A lone glutamate on a strand, with an arginine close by, gives this site its most distinctive feature: a negative charge that a binder can answer, beside a positive one that it must live with. The target is the POP5 protein subunit of ribonuclease P/MRP, from Entomobryomorpha. The binder is a nanobody, numbered here sequentially along its chain.

Target: MVRLRHRYLVTEYSVTDGRDSEADNAAIRSSSVLEALTNSIRRLHGVHGVAVSKAGLLVKYINNSTQILFIRMRRSACSLVSSAIPFIRQVDGKSVTFRTIYTGATINHCNKFLVKYQRKILQEQYGSLKTDLQRQYFQRDLDKLKPYSVQLGST

Starting nanobody: EVQLVESGGGLVQPGGSLRLSCAASGRGFFLYAMGWFRQAPGKGRELVASITFLNGTTYYPDSVEGRFTISRDNAKRMVYLQMNSLRAEDTAVYYCAAGRVPGYGDDYDYWGQGTQVTVSS

Structure prediction before any mutation:
């Protein structure tokens, strides 16, 4: 059996239009992100680019609470897919942008990075606290922070 | 940067209830402390509820404790204020605010445009 090698992009999305105050402020779905990514690949690299990247391309492990998702592709398509990420502008009618914050060979490496990424942000916020009461509340909430992993199956 | 948009304000009778909503743009919503403030005519802004990042600790001043409840939905990037047993003195413009740390007033860097709540018979 041929061993298939993949890469995973840890990506973070930002909502760019704060006027999205309607009751239908729904979470972003993996299928909608995949569609938007495919359209971005088509715009940047044409139908040939879509064909080259299609095998093994999945949007995995979306966590809307942290606005983090993992995108899987074949290693050979990694630079092609990565180049299209910054050009996504809309998903599910919402104005959004995406940025890749880490590229890893395994889900475990991506989760380890994500824990470090979130802890670094929280440590910087801790340094901005002005009172001991704020520090006490912050530390209690920090102790509740767990690494986020997607519970959906692997592919 | 974060944009905040409030909704749900209106006219209610004393003793009534109202639920305010605040939608947030940007990234990393779950890492922001959120607060609701109000400003009556001729007065300064005062904190009426705050909630730390994640699903964090809530705080209420004595004037609203037991009547107002703040909550958040990180997956939808929403924060809410449930206001019960409303009184005439609750009449104000209500603002949603976001900051890096929980606090009072100047700890919040981002503010909404406000939504009017009027309690009148």
């Amino acid at each position: 059996m041929v061993r298939l090698r993949h890469r995973y992009l840890v990506t973070e999305y930002s909502v760019t239009d704060g006027r999205d105050s309607e009751a239908d402020n729904a979470a972003i779905r993996s299928s909608s992100v995949l569609e938007a990514l495919t359209n971005s690949i088509r715009r940047l690299h044409g139908v040939h680019g879509v064909a080259v990247s299609k095998a093994g391309l999945l949007v995995k492990y979306i966590n809307n609470s942290t606005q983090i998702l993992f995108i899987r592709m074949r290693r050979s398509a990694c630079s092609l897919v990565s180049s299209a990420i910054p050009f996504i502008r809309q998903v599910d009618g919402k104005s959004v942008t995406f940025r890749t914050i880490y590229t890893g060979a395994t889900i475990n490496h991506c989760n380890k990075f994500l824990v470090k990424y979130q802890r670094k942000i929280l440590q910087e916020q801790y340094g901005s606290l002005k009172t001991d009461l704020q520090r006490q509340y912050f530390q209690r909430d920090l102790d509740k922070l767990k690494p986020y992993s997607v519970q959906l199956g692997s592919t | 940067e974060v944009q905040l948009v409030e909704s749900g304000g209106g006219l209610v009778q004393p003793g009534g209830s109202l639920r305010l909503s605040c939608a947030a743009s940007g990234r990393g919503f779950f890492l922001y402390a959120m607060g609701w403030f109000r400003q009556a005519p001729g007065k300064g802004r005062e904190l009426v509820a705050s909630i730390t990042f994640l699903n964090g600790t809530t705080y209420y001043p004595d004037s609203v404790e037991g009547r107002f409840t703040i909550s958040r939905d990180n997956a939808k990037r929403m924060v809410y204020l449930q206001m019960n047993s409303l009184r005439a003195e609750d009449t104000a413009v209500y603002y949603c605010a976001a900051g890096r740390v929980p606090g009072y007033g100047d700890d919040y860097d981002y503010w909404g445009q406000g939504t009017q709540v009027t309690v009148s018979s």

The glutamate is E12 and the arginine R99. Around them lie S14, V15 and Q67, also on strands, then a helical face that includes Y117, I121, L122 and Q125, and further helical residues such as F138 and D141. The structures shown and the effects on binding are all computed predictions, and none has been measured in a laboratory. Each candidate is compared with the working design, the best found up to that point.

Shown here is the nanobody carrying F29L/R100K, which is predicted to bind far worse than the working design. In CDR1, the binder's F29 makes a backbone hydrogen bond to the target's Q67; in CDR3, R100 makes one to Q125. The model finds no reliable placement for either new residue. Side-chain changes need not remove backbone bonds, so the contacts don't explain the loss, and the two substitutions can't be separated.

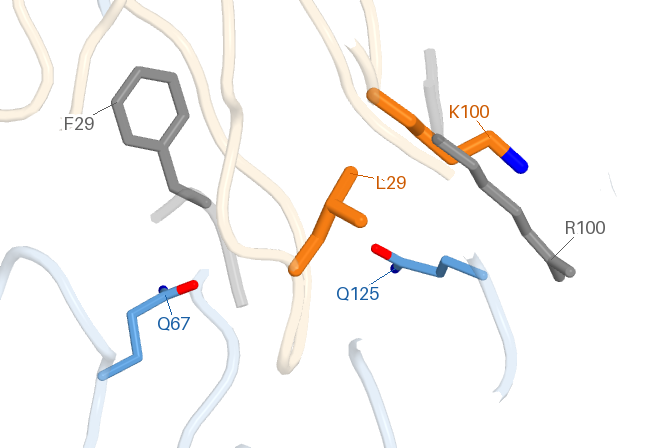
F29L/R100K on the binder, near Q67 and Q125 of the target, with old side chains gray, new ones orange and target residues blue. Here and below, any dashes link polar atoms that lie close in one sampled model; the description keeps to bonds found in a majority of the models.

Were the binder to take on F30L/D106Y, the predicted result would be a large loss of binding. F30, in CDR1, packs against the target's S65 and T66, while D106, in CDR3, has no steady partner. The variant's pose is too uncertain to read new contacts from. Leucine is greasy but lacks phenylalanine's flat ring, which may matter here, though D106Y could share the blame.

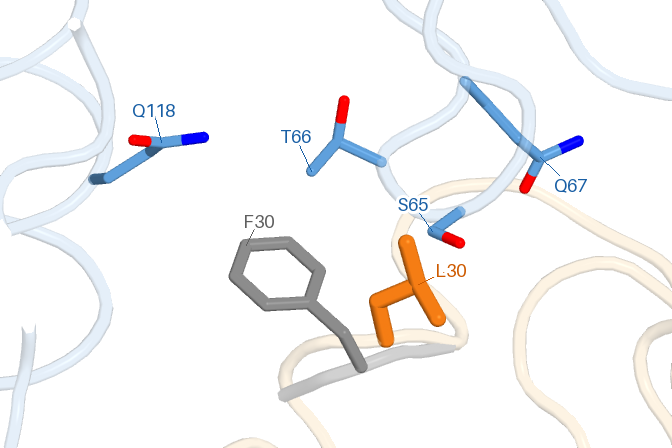
F30L on the binder, with S65, T66, Q67 and Q118 of the target.

The predicted affinity of the F30I variant, set against the working design, comes out far behind. This candidate changes F30 alone, so the damage belongs to that position. Again the model can't place the new side chain dependably against S65 and T66. Isoleucine is also greasy and ringless, so the likely inference is that an aromatic side chain suits this spot better than an aliphatic one.

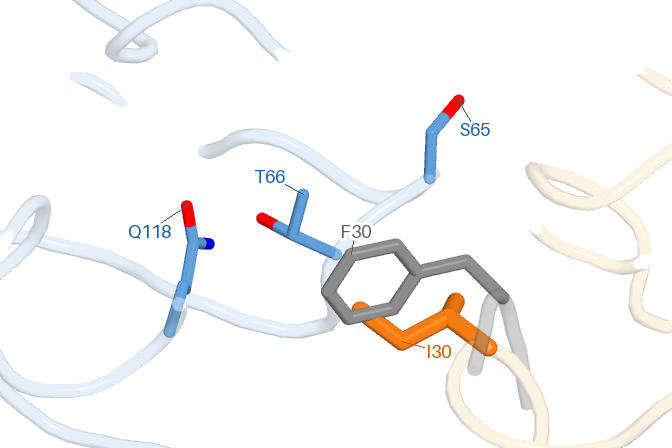
F30I laid onto the earlier design's pose, with S65, T66 and Q118 of the target.

If F53M is tested, it should come out far behind the working design, according to the prediction. F53 sits in CDR2 and packs on the target's L122, F138 and D141. Methionine has no trustworthy position in the model. It is hydrophobic but flexible and not aromatic, so the loss of a ring beside F138 is a plausible cause.

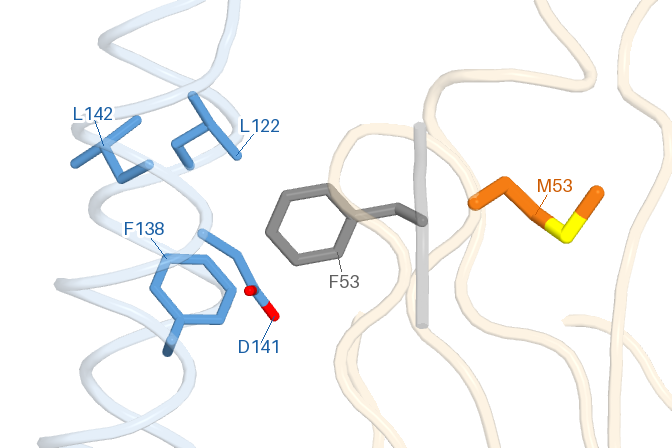
F53M on the binder, with L122, F138, D141 and L142 of the target.

Shown here is the nanobody carrying R27K, which is predicted to fall far short of the working design. R27, in CDR1, forms a salt bridge with the target's E12 and packs on E12, S14 and R99, tolerating the like charge of R99. Lysine keeps the positive charge, yet its pose is unreliable. Charge alone is apparently not enough, perhaps because arginine's broader head group can make more contacts at once.

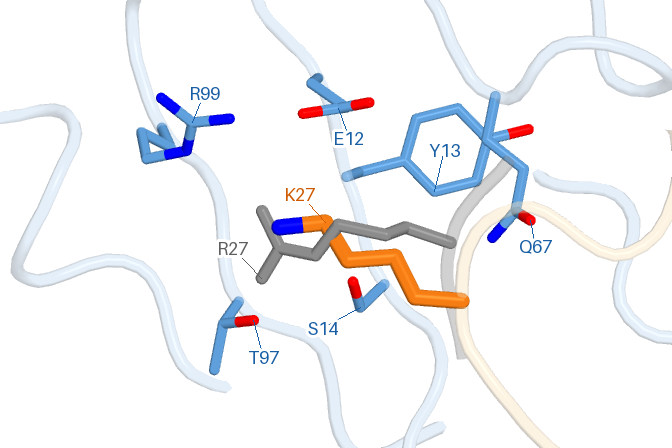
R27K on the binder, with E12, Y13, S14, Q67, T97 and R99 of the target.

Were the binder to take on G28R, the predicted result would be an improvement in binding, and the substitution is carried forward. G28, in CDR1, offers only a backbone hydrogen bond to Q67. R28 keeps that bond and adds a salt bridge with E12, a hydrogen bond to Y117 and packing on I121, despite lying close to R99. In exchange, R27 no longer packs on E12 or R99, and F53 leaves L122. The attraction between R28 and the acidic E12 probably helps.

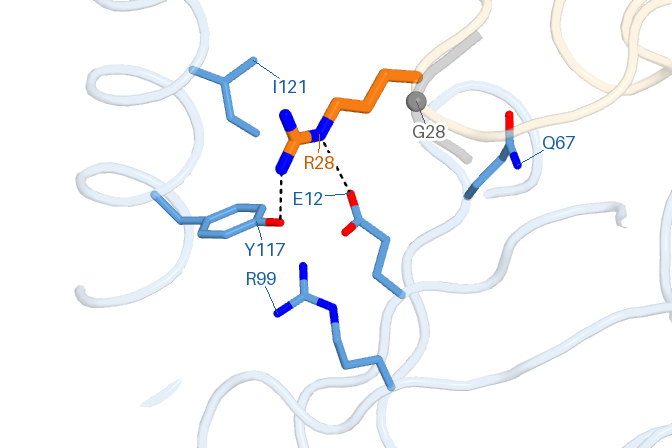
G28R on the binder, with E12, Q67, R99, Y117 and I121 of the target.

The predicted affinity of the F53H/P102G variant, set against the working design, comes out about even. F53 now packs on F138 and D141; H53 keeps F138 and gains a hydrogen bond to Q125. P102, in CDR3, has no steady contact, and G102 only grazes Q134. Elsewhere, the binder's Y104 gains packing on Y137. Histidine is aromatic as well as polar, which may be why it is tolerated beside F138.

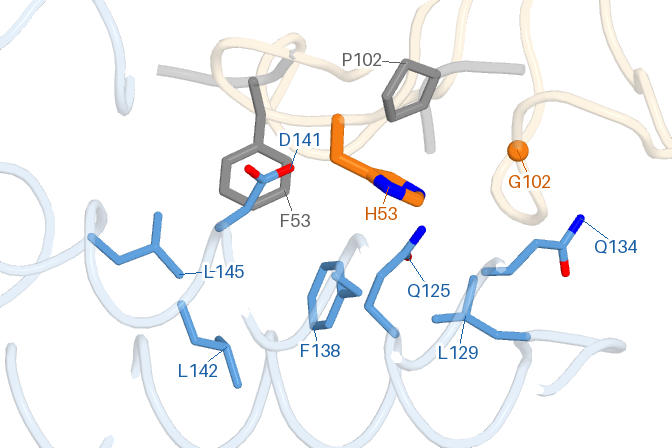
F53H/P102G on the binder, with target residues including Q125, Q134, F138 and D141.

If T52R is tested, it should come out roughly level with the working design, as far as the model can tell. T52, in CDR2, makes only marginal contact with the target's D141, whereas R52 forms a salt bridge with it. Opposite charges suit each other, but the contacts don't show why this one brings no predicted gain. A new salt bridge is no guarantee of tighter binding.

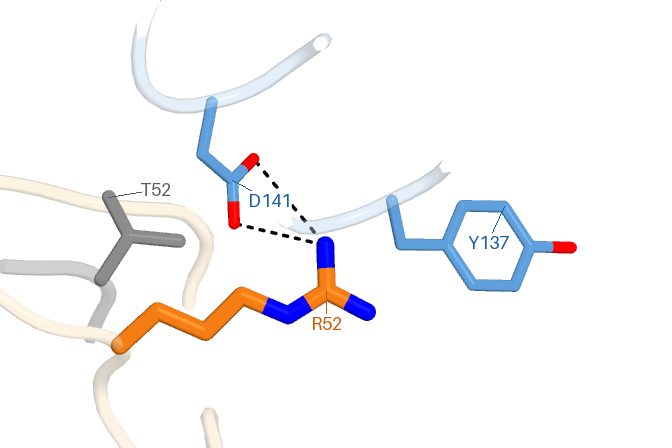
T52R on the binder, with Y137 and D141 of the target.

Shown here is the nanobody carrying R27S/F53L, which is predicted to bind far worse than the working design. R27 holds its salt bridge with E12 and packs on S14; F53 packs on F138 and D141. Neither replacement settles into a dependable pose. Serine has no charge to offer E12, and leucine has no ring for F138, so either change could hurt, and the pair doesn't say which does more.

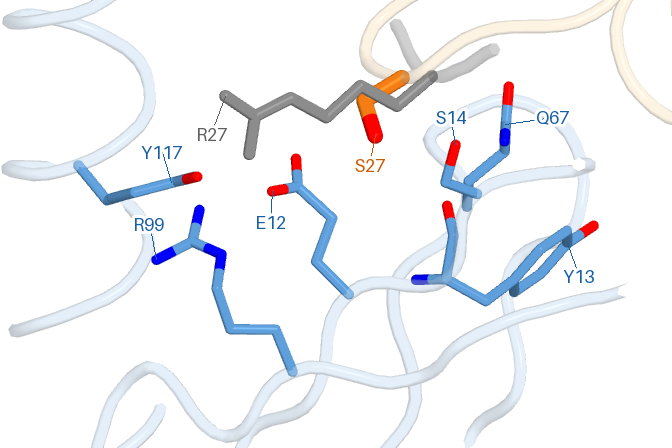
R27S laid onto the earlier design's pose, with E12, Y13, S14, Q67, R99 and Y117 of the target.

Were the binder to take on G26H/L54Y, the predicted result would be a large loss of binding. G26, in CDR1, makes backbone hydrogen bonds to S14, V15 and Q67, while L54, in CDR2, packs on L145. The model is unsure where both new residues go. Histidine puts a bulky side chain where glycine has none, which may crowd the strand, but L54Y remains a possible culprit too.

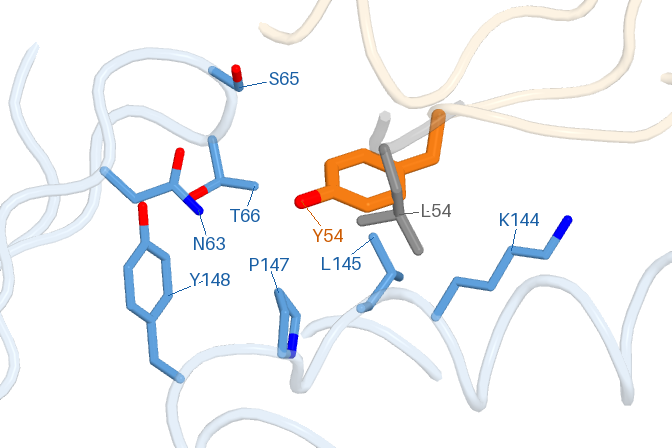
L54Y on the binder, with target residues including S65, K144, L145 and Y148.

The predicted affinity of the G26S variant, set against the working design, comes out far behind. Here G26 changes alone, and its backbone bonds to S14, V15 and Q67 are again the contacts at stake. No firm pose emerges for S26. Serine is among the smallest side chains, so the likely reading is that this position has little room for any side chain.

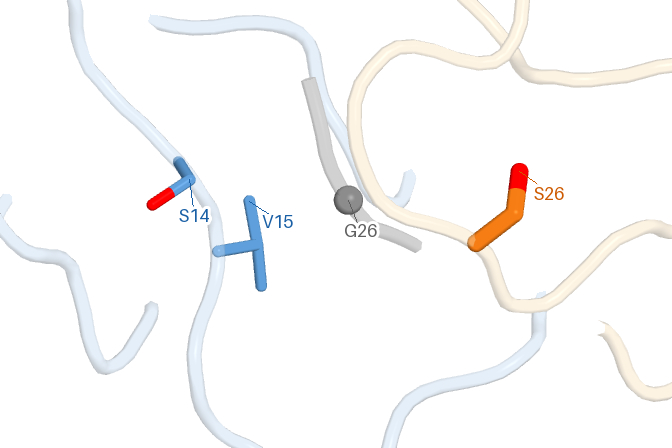
G26S on the binder, with S14 and V15 of the target.

If F53H/V101G is tested, it should come out ahead of the working design by the model's estimate, and both substitutions are carried forward. F53 packs on F138 and D141; H53 instead packs on and hydrogen-bonds to Y126 and D141. V101, in CDR3, gives up packing on L129, and G101 only brushes Q125. F30 and N55 gain contacts with Y148, and L54 with K144, while V5 loses G18 and R19. Histidine's polarity may suit D141, but F53H came out level beside P102G, so the gain can't be credited to it alone.

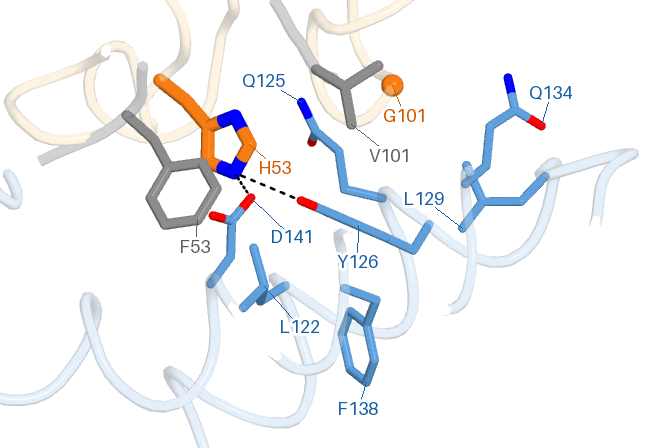
F53H/V101G on the binder, with target residues including Q125, Y126, L129, F138 and D141.

Shown here is the nanobody carrying G99T, which is predicted to fall far short of the working design. G99, in CDR3, has only a glancing contact with Q125, and T99 has no steady one. The visible losses lie elsewhere: N55 drops its hydrogen bond to Y148, and R77, in the framework, drops those to Y13 and to the backbone of N25. Threonine's extra bulk may disturb the loop, though the contacts don't establish that.

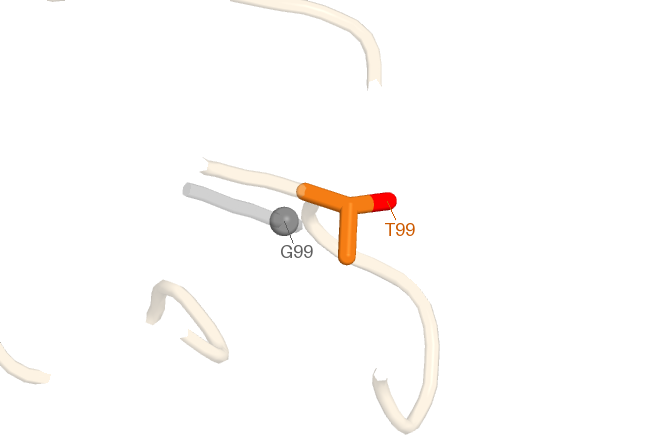
G99T on the binder, where no target residue is close enough to be drawn.

Were the binder to take on R28K, the predicted result would be a large loss of binding. R28 has its salt bridge with E12, its hydrogen bond to Y117, its packing on I121 and its backbone bond to Q67. Lysine carries the same charge, but the model can't place it with confidence. Positive charge by itself evidently doesn't reproduce arginine's role, and the contacts don't explain so steep a drop.

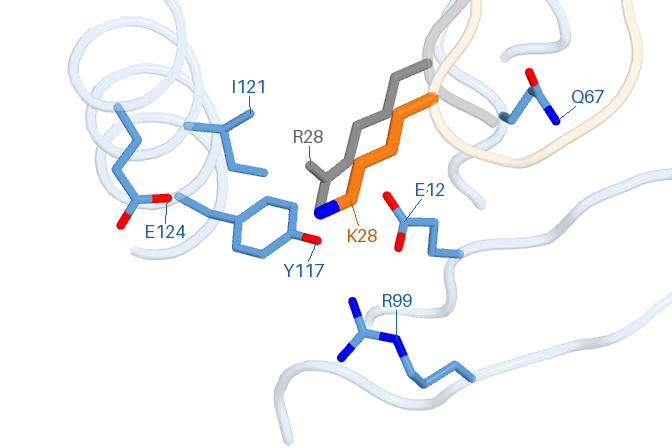
R28K on the binder, with E12, Q67, R99, Y117, I121 and E124 of the target.

The predicted affinity of the F30Y variant, set against the working design, comes out about even. F30 packs on S65, T66 and Y148. Y30 keeps the first two, exchanges Y148 for L145 and adds a hydrogen bond to Q118. Meanwhile L31 loses L122, and the framework residues M78 and Y80 lose E22. Tyrosine retains the aromatic ring, which probably explains why it is tolerated where leucine and isoleucine fared badly.

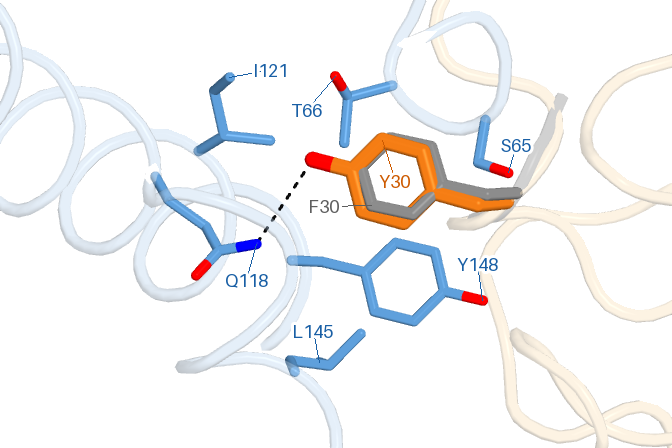
F30Y on the binder, with S65, T66, Q118, I121, L145 and Y148 of the target.

If F30Y/N55G is tested, it should come out ahead of the working design, on the model's prediction, and both substitutions are carried forward. Y30 now packs only on T66. N55, in CDR2, gives up its hydrogen bonds to Y148, and G55 merely skims D141. Q3 gains a hydrogen bond to the backbone of G18, L31 trades L122 for Q125, and T52 packs on Y137; H53 loses its hydrogen bond to D141, and L54 its packing on K144. F30Y alone was level, so N55G seems to matter, alone or in combination, but these mixed contacts don't explain how.

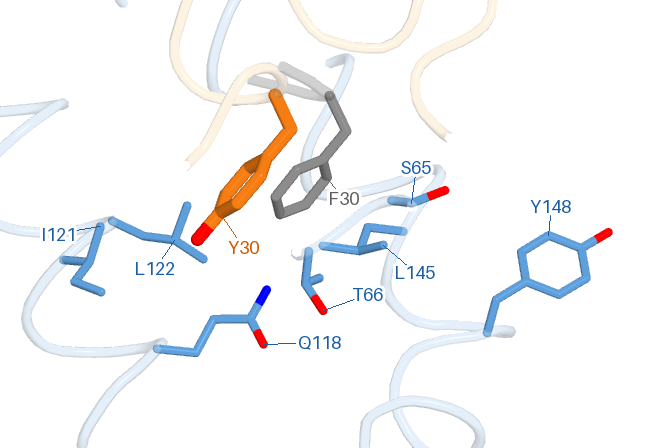
F30Y, made here together with N55G, with target residues including T66, Q118, L145 and Y148.

Shown here is the nanobody carrying R28G, which is predicted to bind less well than the working design, a plain loss but not a collapse. G28 keeps the backbone bond to Q67 and gives up R28's contacts with E12, Y117 and I121. R27 packs on E12 and R99 again, but Q3, L31 and P102 lose their contacts with G18, Q125 and Y137. Losing a charge that answers E12 is a likely cause. Lysine nevertheless fared worse here than glycine, a difference the contacts leave open.

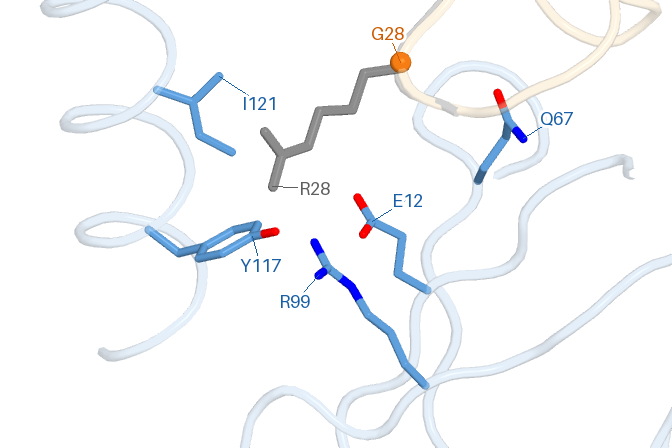
R28G on the binder, with E12, Q67, R99, Y117 and I121 of the target.

The best design overall is therefore the working design that carries G28R, F30Y, F53H, N55G and V101G, with a predicted affinity far ahead of the start.

Final nanobody: EVQLVESGGGLVQPGGSLRLSCAASGRRFYLYAMGWFRQAPGKGRELVASITHLGGTTYYPDSVEGRFTISRDNAKRMVYLQMNSLRAEDTAVYYCAAGRGPGYGDDYDYWGQGTQVTVSS

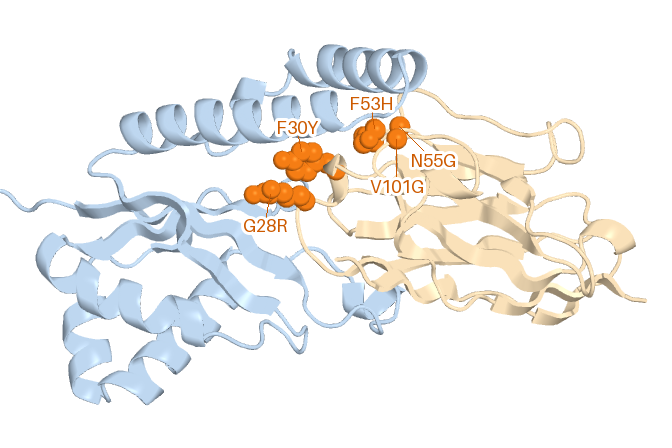
The whole final complex, target pale blue and binder pale orange, with the side chains that differ from the start as orange spheres.

What does this target want from a binder? The predictions favor two arginines, at 27 and 28, facing E12. Lysine fails at both positions despite its charge, so arginine itself seems to be needed. They also favor glycine at 26, where even serine is costly and backbone bonds meet the strand around V15. Position 30 wants an aromatic side chain near T66: phenylalanine and tyrosine serve, while isoleucine does not, and leucine failed in company. Position 53 also favors a ring beside F138 and D141. Phenylalanine and histidine both work, methionine does not, and histidine's advantage was seen only together with V101G. Glycine at 55 appears helpful alongside Y30, though it was never tried alone. In CDR3, G99 is best left as it is, and in the final model D107 pairs with K130 and hydrogen-bonds to Q134, a contact worth keeping though no substitution tested it. What to avoid is bulk at the glycines of 26 and 99, aliphatic replacements for the aromatic residues, and the assumption that any added charge will pay: T52R gains a salt bridge with D141 and no predicted affinity.